# Side-chain swaps in a nanobody against a Lactonifactor regulator

The target is a DNA-binding transcriptional regulator from Lactonifactor with an XRE-family HTH domain, and the sequence may cover just one domain of the protein.

Target sequence: MEEKQTEIWSRIGANLRNCRQVQGLTQEELGNRLGVTRNYICSLEKGKCNPTVERIWKISKILDVSMETILRGTEDAVED

Starting nanobody (both chains are numbered sequentially): QVQLQESGGGLVQAGGSLRLSCKASGITSSISITTWYRQAPGKERELVALIFRSGIPDTVDSVKGRFTISRDNVQNTVYLEMNNLKPEDTAVYYCNAFISRTGVAYWGQGTQVTVSS

All the structures and outcomes here come from model predictions, and none is an experimental measurement.

## The CDR2 face

The binder's T59, in CDR2, only grazes the target's V53. What does the swap T59I do to the starting design?

Result: The variant is a poorer predicted binder, so the starting design remains the parent, the best design so far. The model cannot place the variant on the target with confidence. Losing the threonine hydroxyl may unsettle CDR2, but so faint a contact explains little.

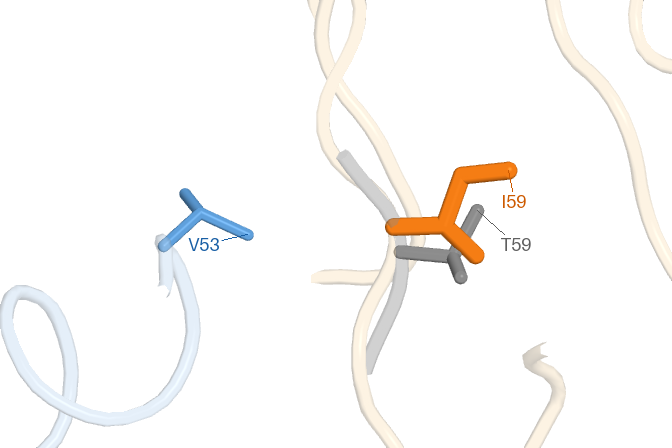
T59I beside the target's V53, with the old side chain in gray, the new one in orange and target residues in blue. Here and below, any dashes link polar atoms that lie close in one sampled model; a bond that most other predictions lack is treated as absent in the text.

The binder's L50, also in CDR2, rests against the target's V53. How does L50M compare?

Result: Predicted binding is about the same, and the parent keeps its leucine. Methionine holds the contact with V53 and also reaches the target's L71. It suits these hydrophobic neighbors, though its flexibility may offset the benefit of the extra reach.

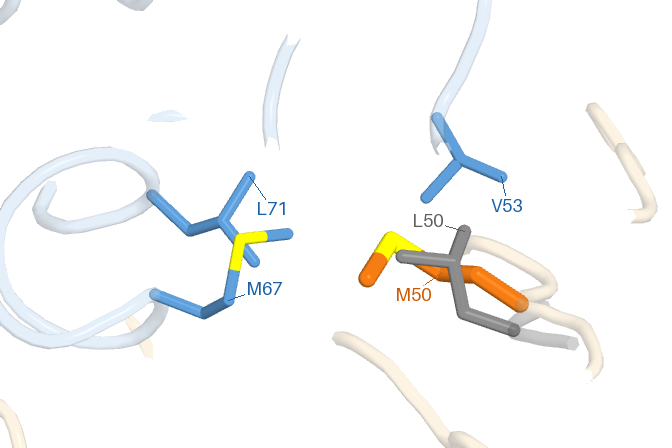
L50M with the target's V53, M67 and L71.

In CDR2, the binder's R53 brushes the target's E75. What happens when R53E reverses its charge?

Result: The swap is predicted to weaken binding and is dropped. No reliable bound pose emerges. The target's E75 belongs to an acid-rich tail, which probably repels a glutamate where it could attract an arginine.

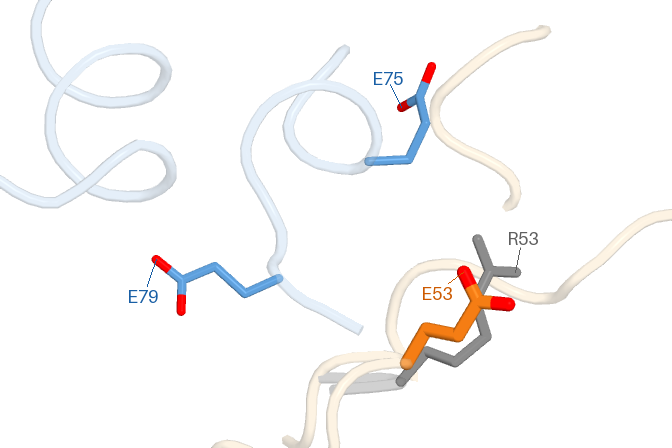
R53E near the target's E75 and E79.

The binder's L50 makes a hydrophobic contact with the target's V53. What does L50N, similar in size but polar, do there?

Result: This is a far poorer predicted binder, and leucine stays. The model finds no convincing way to dock it. Asparagine would probably have to shed water to enter this greasy spot, with little to hydrogen-bond to in return.

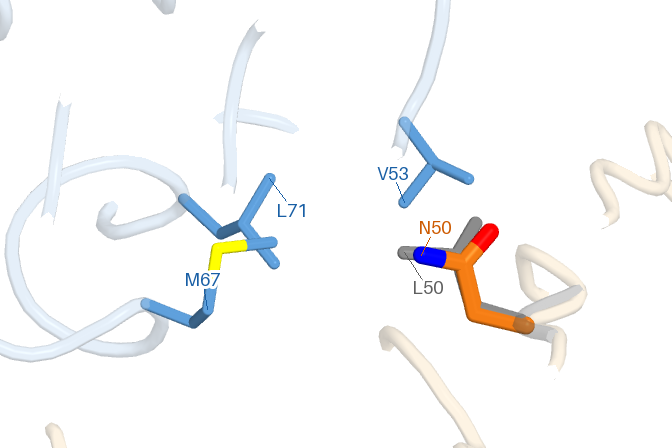
L50N, overlaid on the parent's pose, with the target's V53, M67 and L71.

## CDR3, CDR1 and the target's tail

The binder's S100, in CDR3, lies against the target's R72 and G73. It forms a backbone-to-backbone hydrogen bond with G73 and also bonds to the backbone of the target's E75. How does S100N fare?

Result: Predicted binding hardly moves, and the swap is not kept. N100 still lies against R72 and G73 and hydrogen-bonds to both, but the bond to E75 is gone, and the binder's F98 loses touch with the target's L71. One set of contacts seems to have been traded for another of equal worth.

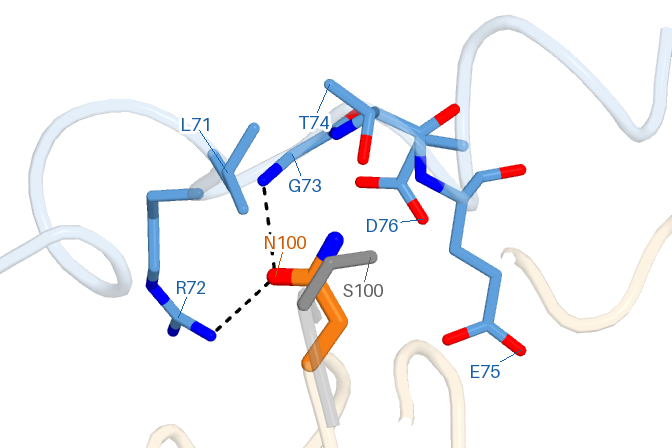
S100N with the target's L71, R72, G73, T74, E75 and D76.

Over in CDR1, the binder's S32 sits against the target's E75. What comes of adding a methyl group with S32T?

Result: The variant is level with the parent in predicted binding, so serine stays. Threonine makes only a glancing contact with E75, which suggests that a snug fit here matters little.

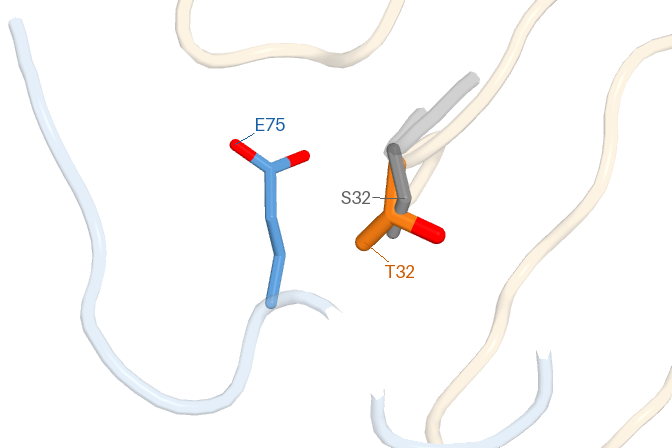
S32T beside the target's E75.

The binder's T102, in CDR3, just skims the target's R72. What is the effect of T102R?

Result: There is no real change in predicted binding, and the parent stands. The new arginine also only skims R72. Its long side chain can probably point into solvent, keeping the positive charges apart.

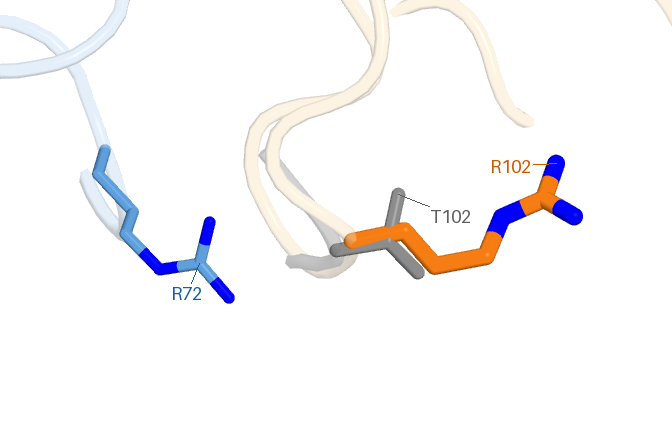
T102R beside the target's R72.

Next door in CDR3, the binder's R101 forms a salt bridge with the target's D76. What happens with R101W?

Result: The swap is predicted to strengthen binding greatly, and this variant becomes the parent. The salt bridge is gone, and tryptophan lies along the target's E75, D76, A77 and V78. An exposed salt bridge is often worth little because water competes for both charges. The broad indole ring probably gains more by covering the tail's backbone and nonpolar atoms.

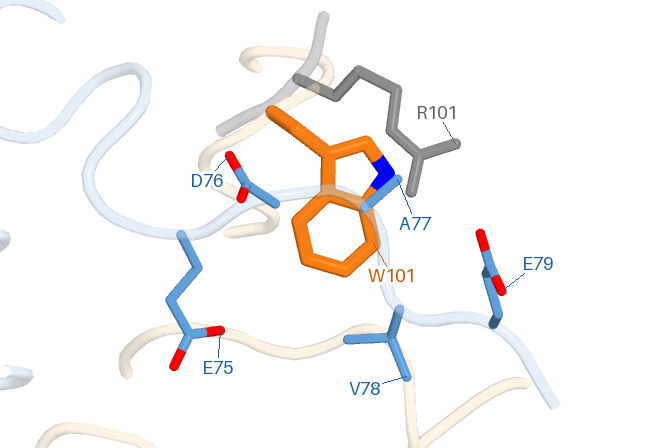
R101W with the target's E75, D76, A77, V78 and E79.

## CDR3 around the target's E68 and R72

The binder's A105, late in CDR3, is tucked against the target's E68. How does the W101 parent take A105S?

Result: Predicted binding is much weaker, and alanine stays. The model no longer settles on a trustworthy complex. A hydroxyl might seem a good partner for glutamate, but it may be crowded here or may disturb the shape of CDR3.

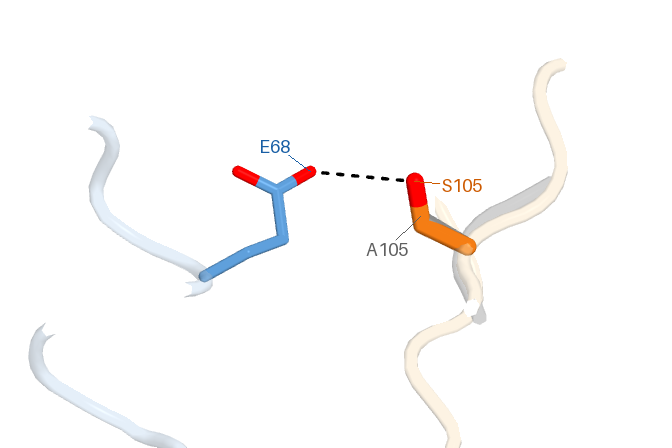
A105S beside the target's E68.

The binder's G103, in CDR3, is only in fleeting contact with the target's R72. What does giving it a side chain with G103L do?

Result: The swap is predicted to impair binding and is set aside. L103 does lean on R72, as does the binder's S100. The binder's F52 also reaches the target's E75, and the binder's R53 bonds to the backbone of the target's D76, while W101 loses the target's V78. The loop may need a backbone shape that comes easily only to glycine, a cost the added contacts would not repay.

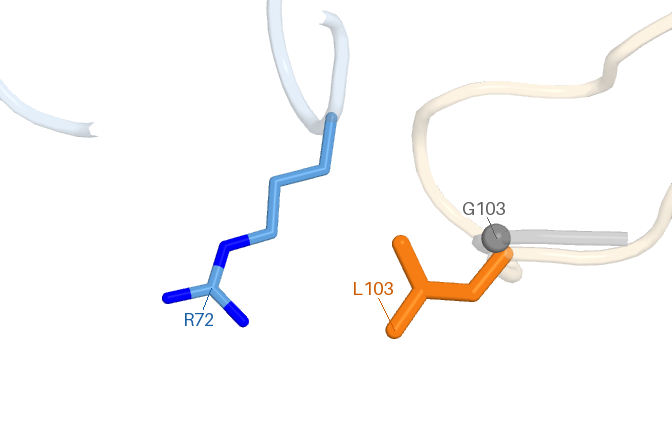
G103L beside the target's R72.

The binder's F98, in CDR3, spans the target's E68, L71 and R72. How does F98I compare?

Result: The variant is a much poorer predicted binder, so phenylalanine stays. Isoleucine reaches only E68, and the binder's W101 slips off the target's A77 and V78. Being hydrophobic is apparently not enough: the long, flat ring seems to fill this site and help hold the rest of CDR3 in place.

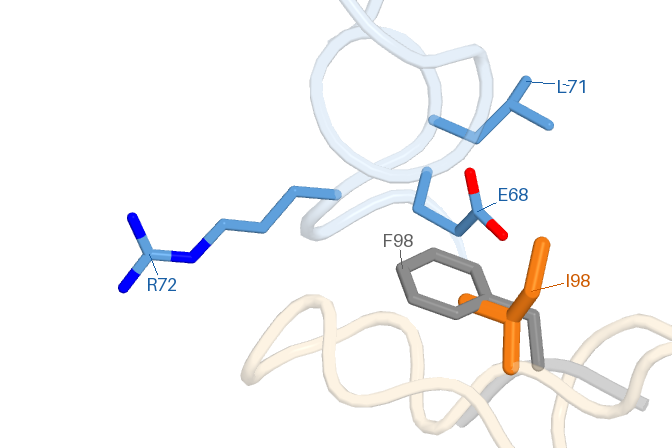
F98I with the target's E68, L71 and R72.

The binder's I99, between F98 and S100 in CDR3, has no lasting contact with the target. What follows from I99T?

Result: The swap is predicted to weaken binding sharply and is not carried forward. Threonine stays clear of the target too, yet the binder's W101 loses the target's D76 and V78, while the binder's F52 picks up E75. The effect is presumably indirect, with isoleucine bracing CDR3 from within the nanobody.

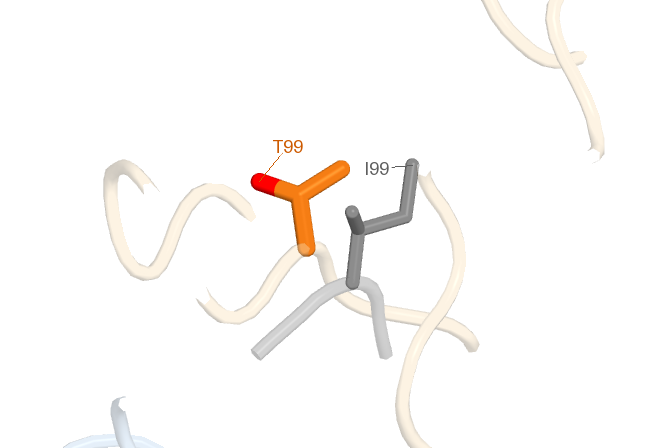
I99T, with no target residue close enough to be drawn.

In the current parent, the binder's T102 hydrogen-bonds through its backbone to the target's R72. What does T102E do?

Result: This swap is predicted to impair binding severely, and threonine stays. The variant's position on the target becomes uncertain. Although glutamate could in principle pair with R72, the surrounding stretch of target is strongly acidic. Arginine was tolerated here in the earlier parent, so negative charge is a likelier cause than size.

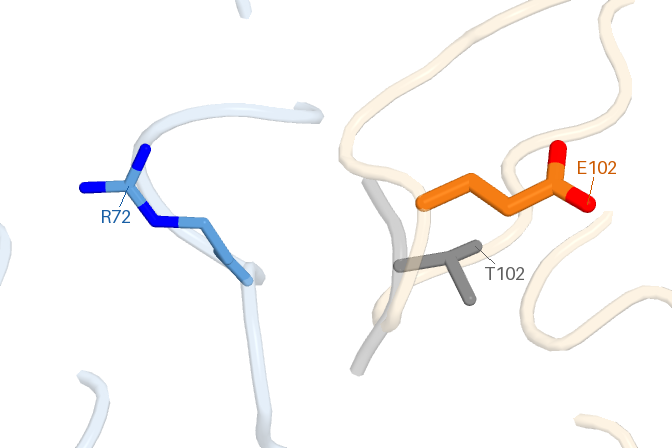
T102E beside the target's R72.

## CDR2, CDR1 and their target neighbors

In CDR2, the binder's L50 still rests against the target's V53. What happens when L50I moves the side chain's branch point?

Result: The variant is a better predicted binder and takes over as parent, carrying both I50 and W101. Isoleucine touches the same V53, so the contacts alone do not explain the gain. Its branch near the backbone may suit the β-strand, or may fit the valine more closely.

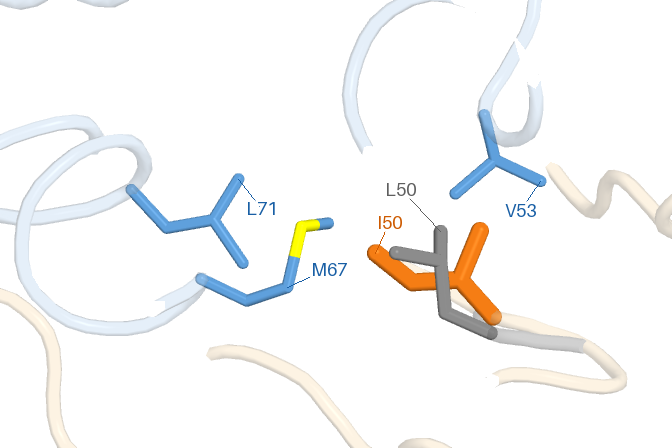
L50I with the target's V53, M67 and L71.

The binder's S29, in CDR1, lightly touches V78 and D80 at the tip of the target's tail. How does S29T fare?

Result: Predicted binding is essentially unchanged, and the parent keeps serine. Threonine makes no consistent contact with the target, so those light touches probably contribute little.

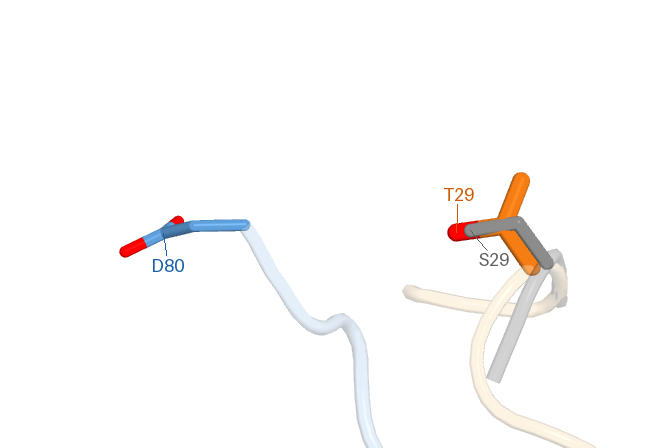
S29T near the target's D80.

The binder's S54, in CDR2, makes no regular contact with the target. What is the effect of S54N?

Result: The swap is predicted to improve binding and joins I50 and W101 in the new parent. Asparagine forms a hydrogen bond with Q5 in the target's first helix. Its amide reaches farther than a serine hydroxyl, which probably lets it bridge the gap.

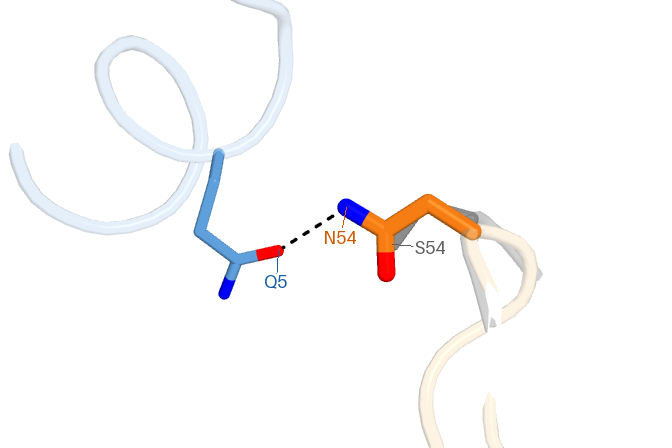
S54N beside the target's Q5.

The binder's I50 now supplies the CDR2 contact with the target's V53. What does I50Q do there?

Result: Predicted binding weakens drastically, and isoleucine stays. The model cannot dock the variant with any certainty. Glutamine is about as long as the tolerated methionine but polar like asparagine, which points to polarity as the problem.

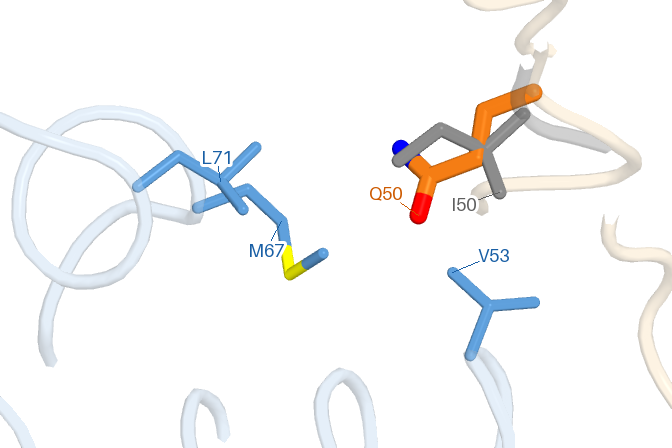
I50Q, overlaid on the parent's pose, with the target's V53, M67 and L71.

The binder's D58, in CDR2, sits against the target's V53 and hydrogen-bonds to its backbone. What happens when D58E lengthens the side chain and keeps the charge?

Result: The variant is a far poorer predicted binder, and the parent is retained. No dependable pose is found. The target's V53 lies at the start of a helix, where exposed backbone NH groups welcome a well-placed carboxylate. The extra methylene probably spoils that geometry.

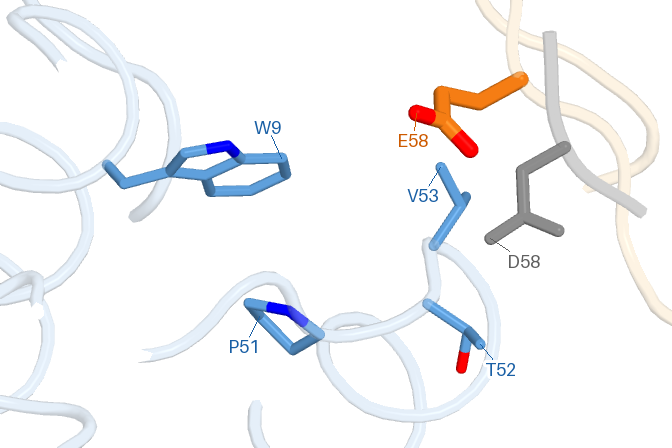
D58E with the target's W9, P51, T52 and V53.

## The whole interface

The best design overall carries R101W, L50I and S54N. It is a far better predicted binder than the starting nanobody, and its interface is modelled with confidence.

Final sequence: QVQLQESGGGLVQAGGSLRLSCKASGITSSISITTWYRQAPGKERELVAIIFRNGIPDTVDSVKGRFTISRDNVQNTVYLEMNNLKPEDTAVYYCNAFISWTGVAYWGQGTQVTVSS

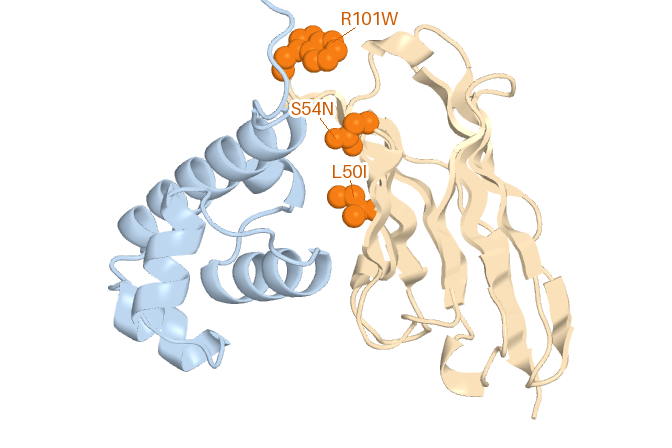
The final complex, with the target in pale blue, the binder in pale orange and the side chains that differ from the start as orange spheres.

Around the target's V53, the predictions favor a hydrophobic side chain at binder position 50. Isoleucine does best of those tried, leucine and methionine are workable, and polar amides do very badly. They also favor the short aspartate at binder position 58 for bonding to the V53 backbone. The binder's Y37 and L47 cover the target's W57, and its E44 pairs with the target's K61, though no variant tests these framework contacts.

Along the target's E68, L71 and R72, the predictions favor an aromatic ring at binder position 98 and a small nonpolar alanine at 105. On the target's tail, they favor tryptophan at binder position 101, which in the final model lies against E75 and A77 and bonds through its backbone to R72. A small polar residue at binder position 100 supplies hydrogen bonds to the same stretch. At the target's first helix, asparagine at binder position 54 reaches Q5, while the binder's F52 lies against the target's I8 and W9.

The predictions disfavor negative charge at binder positions 53 and 102, near the acidic tail, and the binder's R53 ends up in a salt bridge with the target's E75. They also favor leaving the binder's T59, I99 and G103 alone. These residues touch the target little or not at all, but they may hold the loops in the shape that the interface needs.